The target is a glyoxalase from Saprospirales.

Target sequence: MSDSRTPQLLHLRPPVPVVLSDGMSEAERFQNTTLRPILKFQNDLLVAVFRQYIRQHKNVFASLSRAKKEAYIDHALRQDIPFRNGLIGTIVGHFTTEEYGRYLEQENELRRRIVDLLARRLKDQILNTGY

Starting minibinder sequence: DDDDDDEDFDSELWDLLLDYFFQRAKKNGFSEEELDKFFDDLMFLLEFIKKNRKKSPKEALKAFKKFIKKEDFSPSSLDIFIKLFVKFKQ

A model of the two together, with the target as the first chain:
């Protein structure tokens, strides 16, 4: 299936150091070649979306210790399913149709990997740069 | 399906618990440690409600009585636990 967006989508992606090995699973390969570049490209949007989520919850986040801020981020991304699904959509929306087909072959594992990467990135971006 | 309804319920429950935390945090007289404890207590309640939402009222009450006897819940957390249990067992 052709996808007229493919050149533009690939062009948007910033370089990311990629370590590939023969022992790497297909899911890990997809994570390193596709997910990490898209997440890096989307970084400013992801931070803005999460800051709005915080505001929508009366800025409770600001009142939490660092350890509880981490728990808040984990809960929002892993247990607040409508919010999590919206964020996953911001990543999947940047797949080519070929990549979407590969994603569907391992959808449950790759969704978990997307959430893990989102949580790690938001903790770094929100907690290490000052909320 | 039922899972979709559960997802909306869980999100609304999260919103409600954060509002309880907000109301506590804006009052004077609570240390960071006390607020952290309150947040932890609310998270335990969240997990309890999620695990027990499909139980009959009788079974849910039995589980709730065991839940509130767990050590270290503050009196103010227990008050909220009782209010929310009553609200969600229609």
């Amino acid at each position: 299936m052709s996808d007229s967006r493919t050149p533009q989508l690939l062009h948007l992606r910033p370089p990311v150091p990629v370590v590939l090995s023969d022992g790497m699973s297909e899911a890990e390969r997809f994570q390193n070649t596709t997910l990490r570049p898209i997440l890096k490209f989307q970084n400013d949007l992801l931070v803005a979306v999460f800051r709005q989520y915080i505001r929508q919850h009366k800025n409770v986040f600001a009142s939490l210790s660092r350890a509880k801020k981490e728990a808040y981020i984990d809960h929002a991304l892993r247990q607040d399913i409508p919010f999590r699904n919206g964020l996953i959509g911001t990543i999947v929306g940047h797949f080519t149709t070929e990549e979407y087909g590969r994603y569907l072959e391992q959808e449950n594992e790759l969704r978990r990997r997307i959430v893990d990467l989102l949580a790690r990135r938001l903790k770094d971006q929100i907690l290490n740069t000052g909320y | 399906d039922d899972d979709d309804d559960d997802e909306d319920f869980d999100s609304e429950l999260w919103d409600l618990l954060l509002d309880y935390f907000f109301q506590r945090a804006k009052k004077n007289g609570f240390s960071e440690e006390e607020l952290d404890k309150f947040f932890d207590d609310l998270m335990f309640l969240l997990e309890f409600i999620k695990k027990n939402r499909k139980k009959s009222p009788k079974e849910a009450l039995k589980a709730f009585k065991k839940f509130i006897k767990k050590e270290d819940f503050s009196p103010s957390s227990l008050d909220i636990f009782i209010k929310l249990f009553v609200k969600f067992k229609q």

All complex structures and binding effects here come from computation, and none has been measured.

The first mutant is E7D/L18F. In the binder's first helix, E7 rests against target I81, and L18 lies against target H57 and Y72. Judged against the parent sequence, here the starting design, its predicted hold on the target is far looser. No reliable complex emerges, and the mutant is dropped. A rigid phenyl ring may crowd H57 and Y72, though the two substitutions are not separated here.

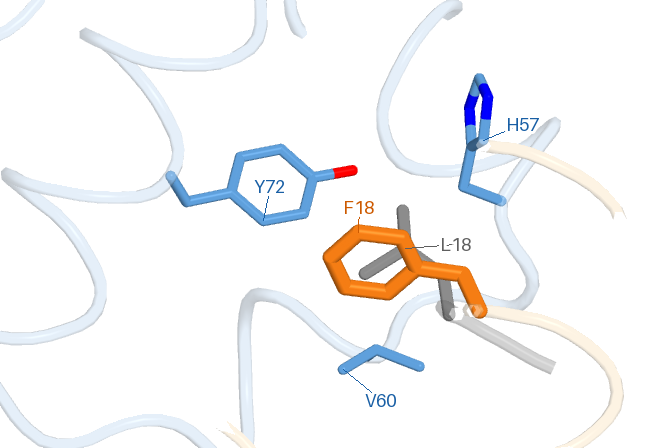
Binder L18F beside target H57, V60 and Y72, with the old side chain gray, the new one orange and target residues blue. Dashes in these pictures mark polar contacts in a single prediction; some don't hold up in repeat predictions, and the text doesn't count them.

W14E replaces a binder tryptophan that hydrogen bonds to target Y53 and lies against Y72 and H75. For this mutant, the predicted affinity declines sharply. The binder has no convincing placement, probably because a small, charged glutamate cannot cover the aromatic surface that the indole does.

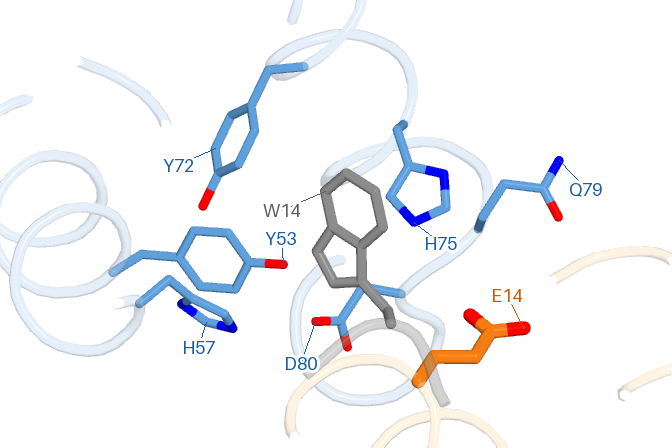
Binder W14E among target Y53, H57, Y72, H75, Q79 and D80.

L18I swaps the binder leucine facing target H57 and Y72 for its isomer. The prediction flags it as probably much looser than the parent sequence. No dependable binding mode is found. Since size and hydrophobicity hardly change, shape is the likely cause: isoleucine branches at the beta carbon, putting bulk near the backbone, and suits a helix less well.

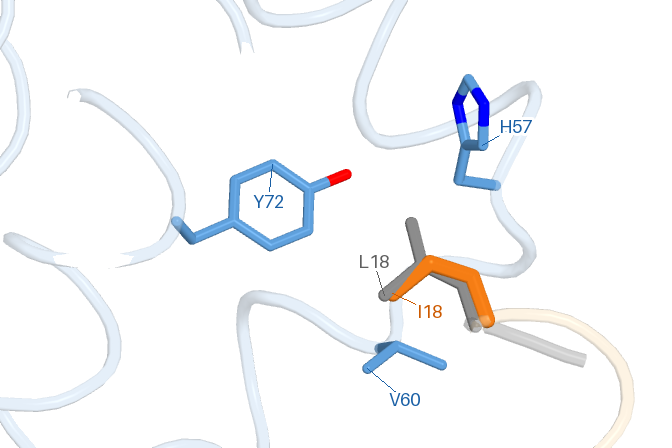
Binder L18I with target H57, V60 and Y72.

W14Q/D15H changes two binder neighbours: W14, on target Y53, Y72 and H75, and D15, which touches and hydrogen bonds to target H57. The modelled interaction loses a great deal of strength against the parent sequence. The complex is too uncertain to read contacts from. Given W14E, I suspect the missing indole, although D15H may contribute.

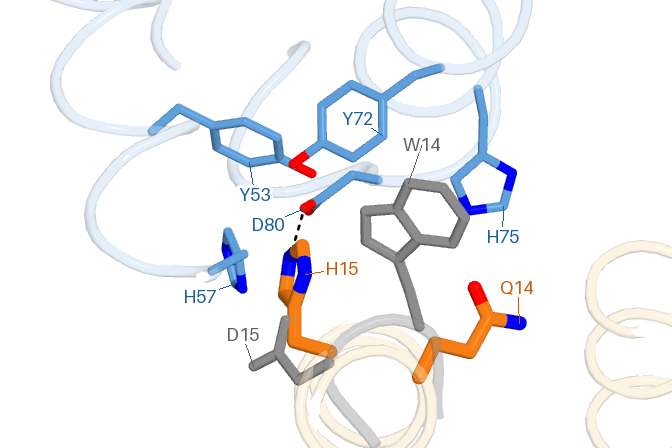
Binder W14Q/D15H near target Y53, H57, Y72 and H75.

K50V, in the binder's second helix, replaces a lysine that hydrogen bonds to target Q79. Compared with the parent sequence, its predicted grip is firmer, and it becomes the new parent. V50 only grazes Q79, but binder L46 now meets that residue, and binder W14 reaches target A76 and D80. Binder S11 lets go of target D80 and P82. Removing the long lysine perhaps lets the helices settle differently, since the valine itself adds little contact.

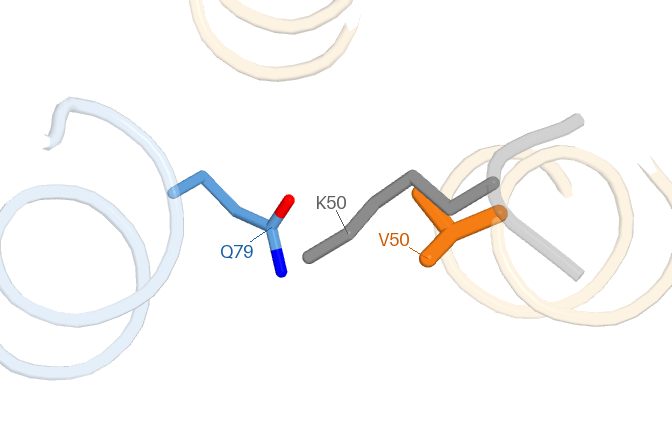
Binder K50V next to target Q79.

E32Q/E47D alters two second-helix glutamates with only glancing contacts, E32 to target L64 and S65, and E47 to target H75. The computed affinity improves, and both substitutions are carried forward. Q32 hydrogen bonds to the backbone of target S63, while binder F21 loses its contact with S63 and D47 still only brushes H75. An amide can donate a hydrogen bond where a carboxylate cannot, which may explain the gain, but neither substitution is tested alone.

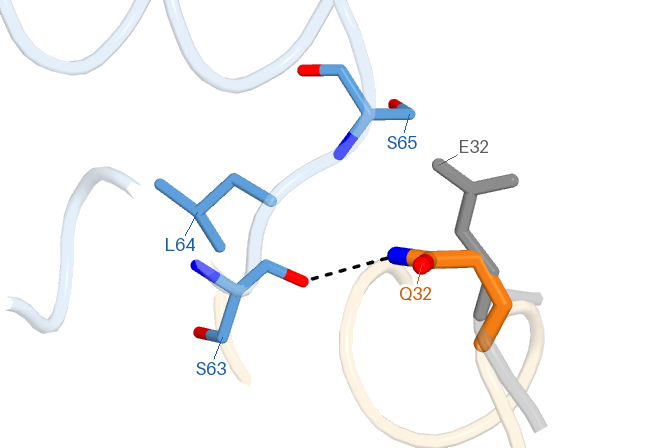
Binder E32Q alongside target S63, L64 and S65.

Next comes W14F/Q32Y. Binder W14 now hydrogen bonds to target Y53 and touches Y72, H75, A76, Q79 and D80, while binder Q32 holds the target S63 backbone. This pair is flagged as probably binding far more loosely than the parent sequence. The model cannot place it with confidence. Phenylalanine may be too small a replacement for the indole, or tyrosine may fit poorly beside S63.

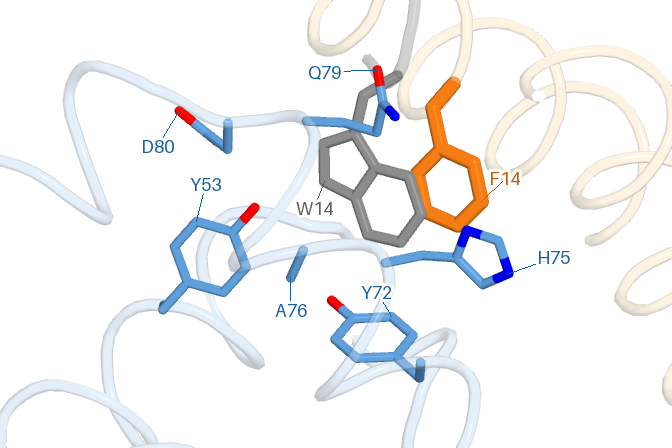
Binder W14F, superimposed on the parent's pose, with target Y53, Y72, H75, A76, Q79 and D80.

L18V/D40N shortens the binder leucine on target H57 and Y72 and neutralizes the aspartate that forms a salt bridge with target K68. The predicted interaction is much weaker than that of the parent sequence. No trustworthy arrangement results. Valine shares isoleucine's beta branch and asparagine cannot keep the ion pair, so either could be responsible.

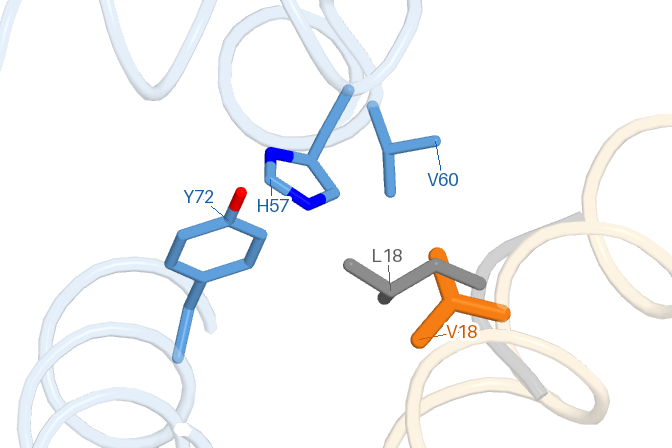
Binder L18V, overlaid on the parent's pose, with target H57, V60 and Y72.

L18Q/L46H makes two binder leucines polar: L18, against target H57 and Y72, and L46, against target H75 and Q79. Judged against the parent sequence, the modelled hold is firmer, and this mutant takes over as parent. Both new side chains keep the old partners. Q18 adds contact with target V60 and a hydrogen bond to Y72, and H46 adds one to H75.

Elsewhere, binder S11 trades a backbone hydrogen bond with target Q79 for its original contacts with D80 and P82, binder D15 settles against target H57, and binder W14 leaves target A76 and Q79. Tyrosine and histidine offer polar atoms as well as flat faces, so they plausibly favor partners that both pack and hydrogen bond, though the credit belongs to the pair.

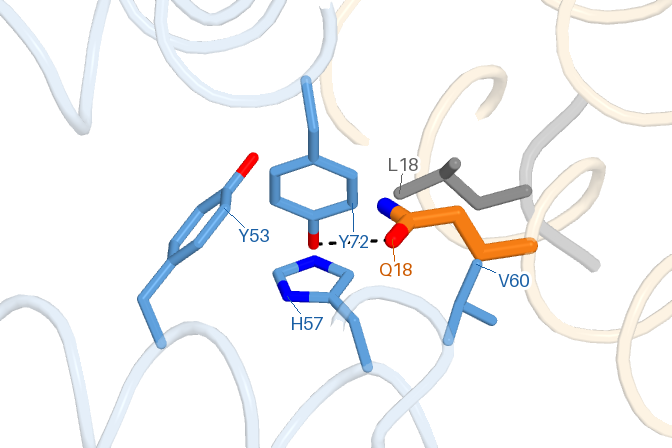
Binder L18Q among target Y53, H57, V60 and Y72.

F39L/I80A trims binder F39, which sits on target V60, L64 and Y72, and binder I80, a fourth-helix residue with no consistent target contact. For this mutant, the predicted affinity declines. L39 reaches only L64, binder Q18 loses V60, and A80 stays out of the interface. Leucine probably underfills this hydrophobic patch, although I80A could also disturb the binder's own fold.

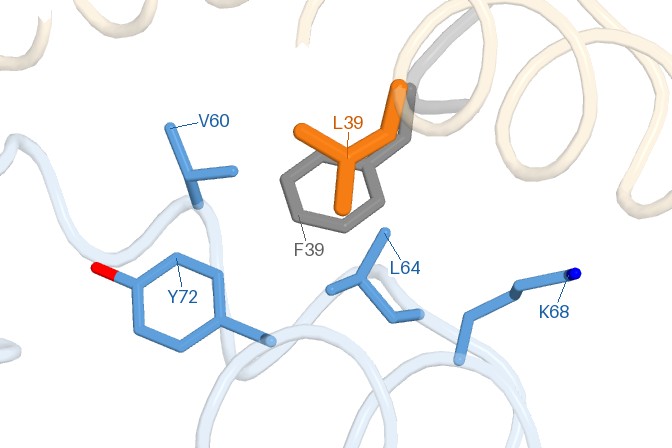
Binder F39L facing target V60, L64, K68 and Y72.

W14S/Q18T changes binder W14, on target Y53, Y72 and H75, and binder Q18, on target H57, V60 and Y72. The calculation marks it as probably far looser than the parent sequence. It yields no credible bound position. That fits both the apparent need for the indole and the trouble with beta branching at 18.

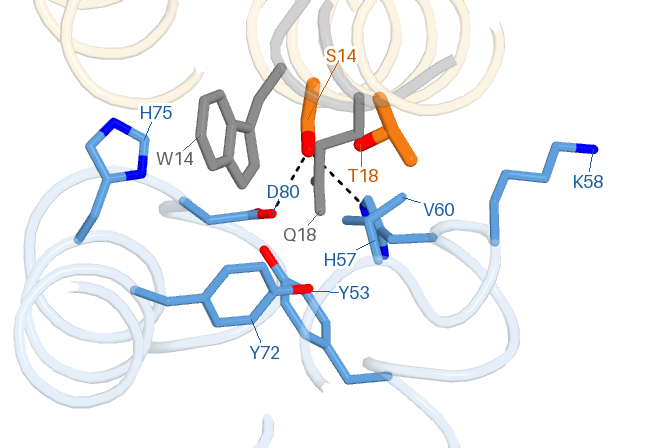
Binder W14S/Q18T with target Y53, H57, V60, Y72 and H75.

E7D/F38L shortens binder E7, which leans on target I81, and replaces binder F38, which has no lasting contact with the target. The modelled interaction keeps about the strength of the parent sequence, which stays in place. D7 still touches I81, L38 makes no regular contact, and binder F21 picks up target L64. This tolerance points to L18F as the likelier problem in the first mutant.

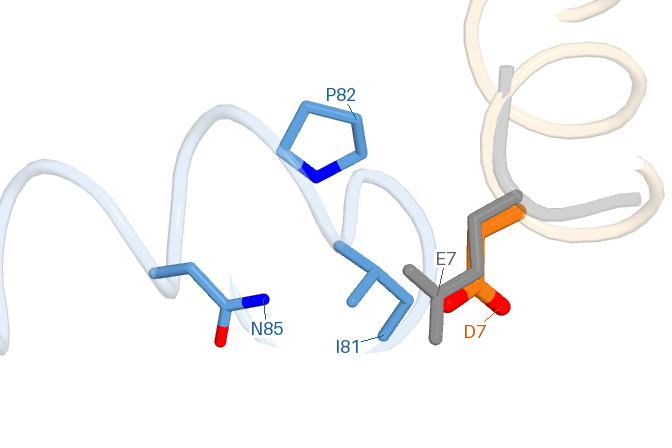
Binder E7D beside target I81, P82 and N85.

E7D/D8Q pairs the same substitution beside target I81 with one at binder D8, which skims target P82. Set against the parent sequence, its predicted hold is neither firmer nor looser, and it is not kept. D7 touches I81 and P82, Q8 remains marginal, and binder W14 loses contact with target Y72. This end of the helix seems permissive.

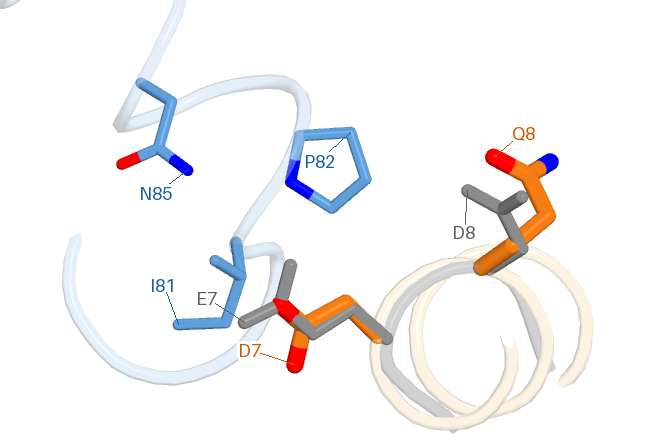
Binder E7D/D8Q near target I81, P82 and N85.

In Q18V/L35M, the binder's outgoing glutamine touches target H57, V60 and Y72, hydrogen bonding to the last, while L35 just brushes target S63 and L64. The computed affinity falls steeply. V18 keeps H57 and V60 but loses Y72 entirely, and binder W14 comes away from both Y53 and Y72. Binder D15 stops packing against H57 and lies near the like charge of target D80. New contacts from binder M35 to target S63 and binder F22 to target V60 do not compensate. The short, branched valine probably unseats the first helix, though L35M cannot be excluded.

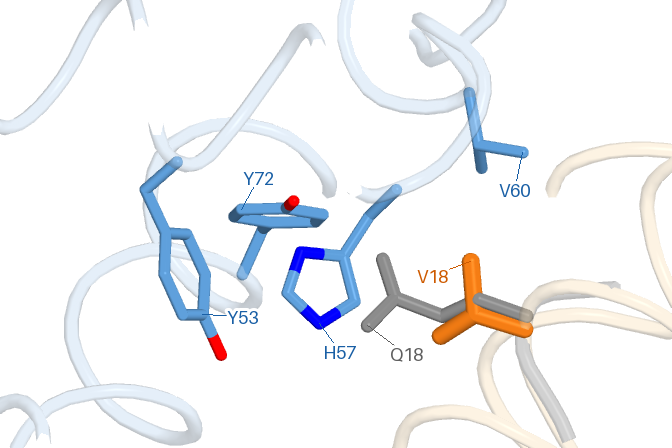
Binder Q18V with target Y53, H57, V60 and Y72.

D36Q/H46L changes binder D36, which hydrogen bonds to the side chain and backbone of target S65 and touches K68, and binder H46, which bonds to target H75 and touches Q79. It is flagged as probably binding much more loosely than the parent sequence. Its position on the target is unresolved. Earlier parents dock with leucine at 46, so I suspect D36Q, whose longer, neutral side chain may not fit against S65.

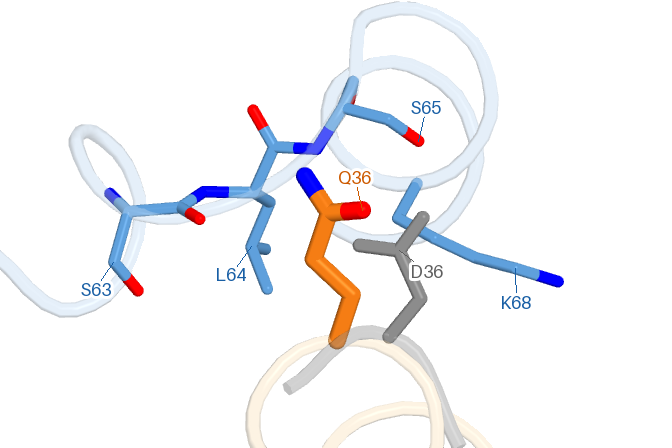
Binder D36Q, placed on the parent's pose, with target S63, L64, S65 and K68.

D15A/D47K removes two binder carboxylates. D15 hydrogen bonds to target H57, and D47, in the current parent, forms a salt bridge with target R78 and a hydrogen bond to Q79. The predicted interaction is about as strong as that of the parent sequence, which is retained. A15 scarcely reaches H57, K47 lies along target H75 and Q79, and binder W14 loses its bond to target Y53 and its contact with Y72. The contacts do not explain why these losses cost so little.

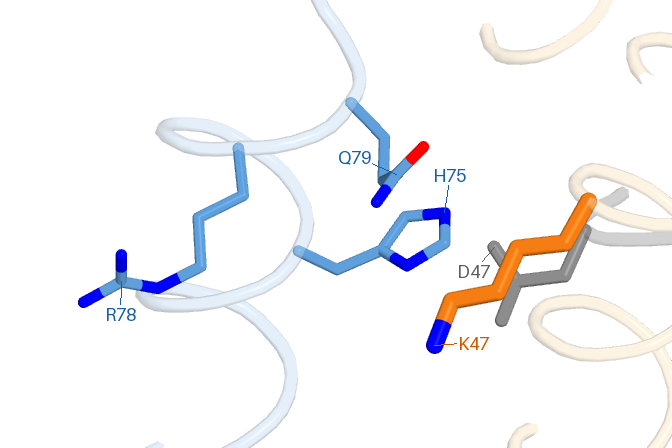
Binder D47K next to target H75, R78 and Q79.

F21K/L35Y replaces binder F21, which rests on target V60, and binder L35, at the fringe of target S63 and L64. Relative to the parent sequence, the expected grip is far looser. No well-defined complex appears. A charge may be unwelcome against V60, or the bulky tyrosine may crowd the region around L64.

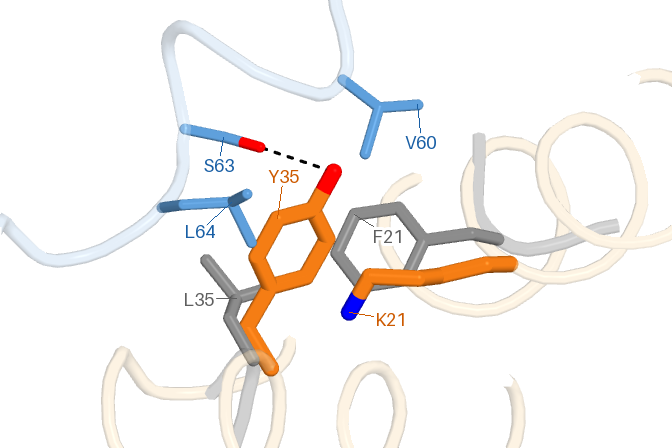
Binder F21K/L35Y with target V60, S63 and L64.

D19E/D40E lengthens two binder aspartates that form salt bridges, D19 with target K58 and D40 with target K68. The predicted affinity holds steady, and the parent sequence stands. E19 keeps its bridge, while E40 touches K68 without pairing with its charge, which suggests that this second bridge is dispensable.

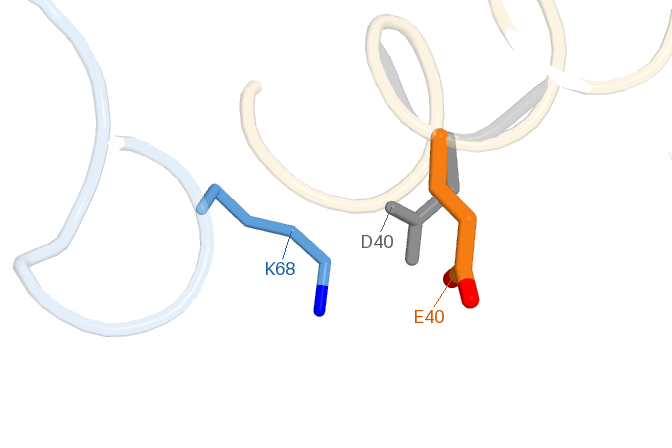
Binder D40E beside target K68.

The best design overall is L18Q/E32Q/L46H/E47D/K50V. It has a confidently modelled interface and is predicted to bind far better than the starting design.

Final sequence: DDDDDDEDFDSELWDLLQDYFFQRAKKNGFSQEELDKFFDDLMFLHDFIVKNRKKSPKEALKAFKKFIKKEDFSPSSLDIFIKLFVKFKQ

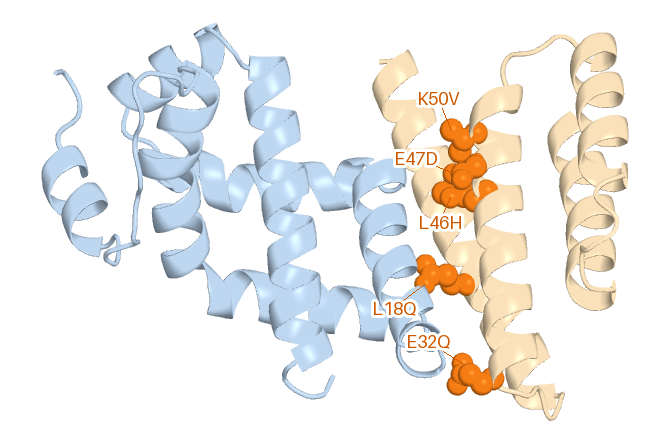
The whole final complex, with the target pale blue, the binder pale orange and side chains that differ from the start as orange spheres.

The predictions favor a binder that lays two helices across target Y53, H57, Y72 and H75. On the first helix, they favor tryptophan at 14 and glutamine at 18, which both packs and hydrogen bonds, with leucine workable there. On the second, they favor histidine at 46 against target H75, introduced together with Q18, and valine over lysine at 50. Binder F21 and F39 cover the hydrophobic patch at target V60 and L64, while an amide at binder 32 and a short carboxylate at 36 supply hydrogen bonds to target S63 and S65. The evidence for these last four positions comes from paired substitutions.

Binder positions 7, 8, 15, 38 and 47 appear tolerant of the changes tried, and either acidic residue serves at 19 and 40. The predictions argue most strongly against replacing W14 or putting a beta-branched residue at 18, and more tentatively against phenylalanine at 18, a charge at 21, a longer neutral side chain at 36 or a smaller one at 39.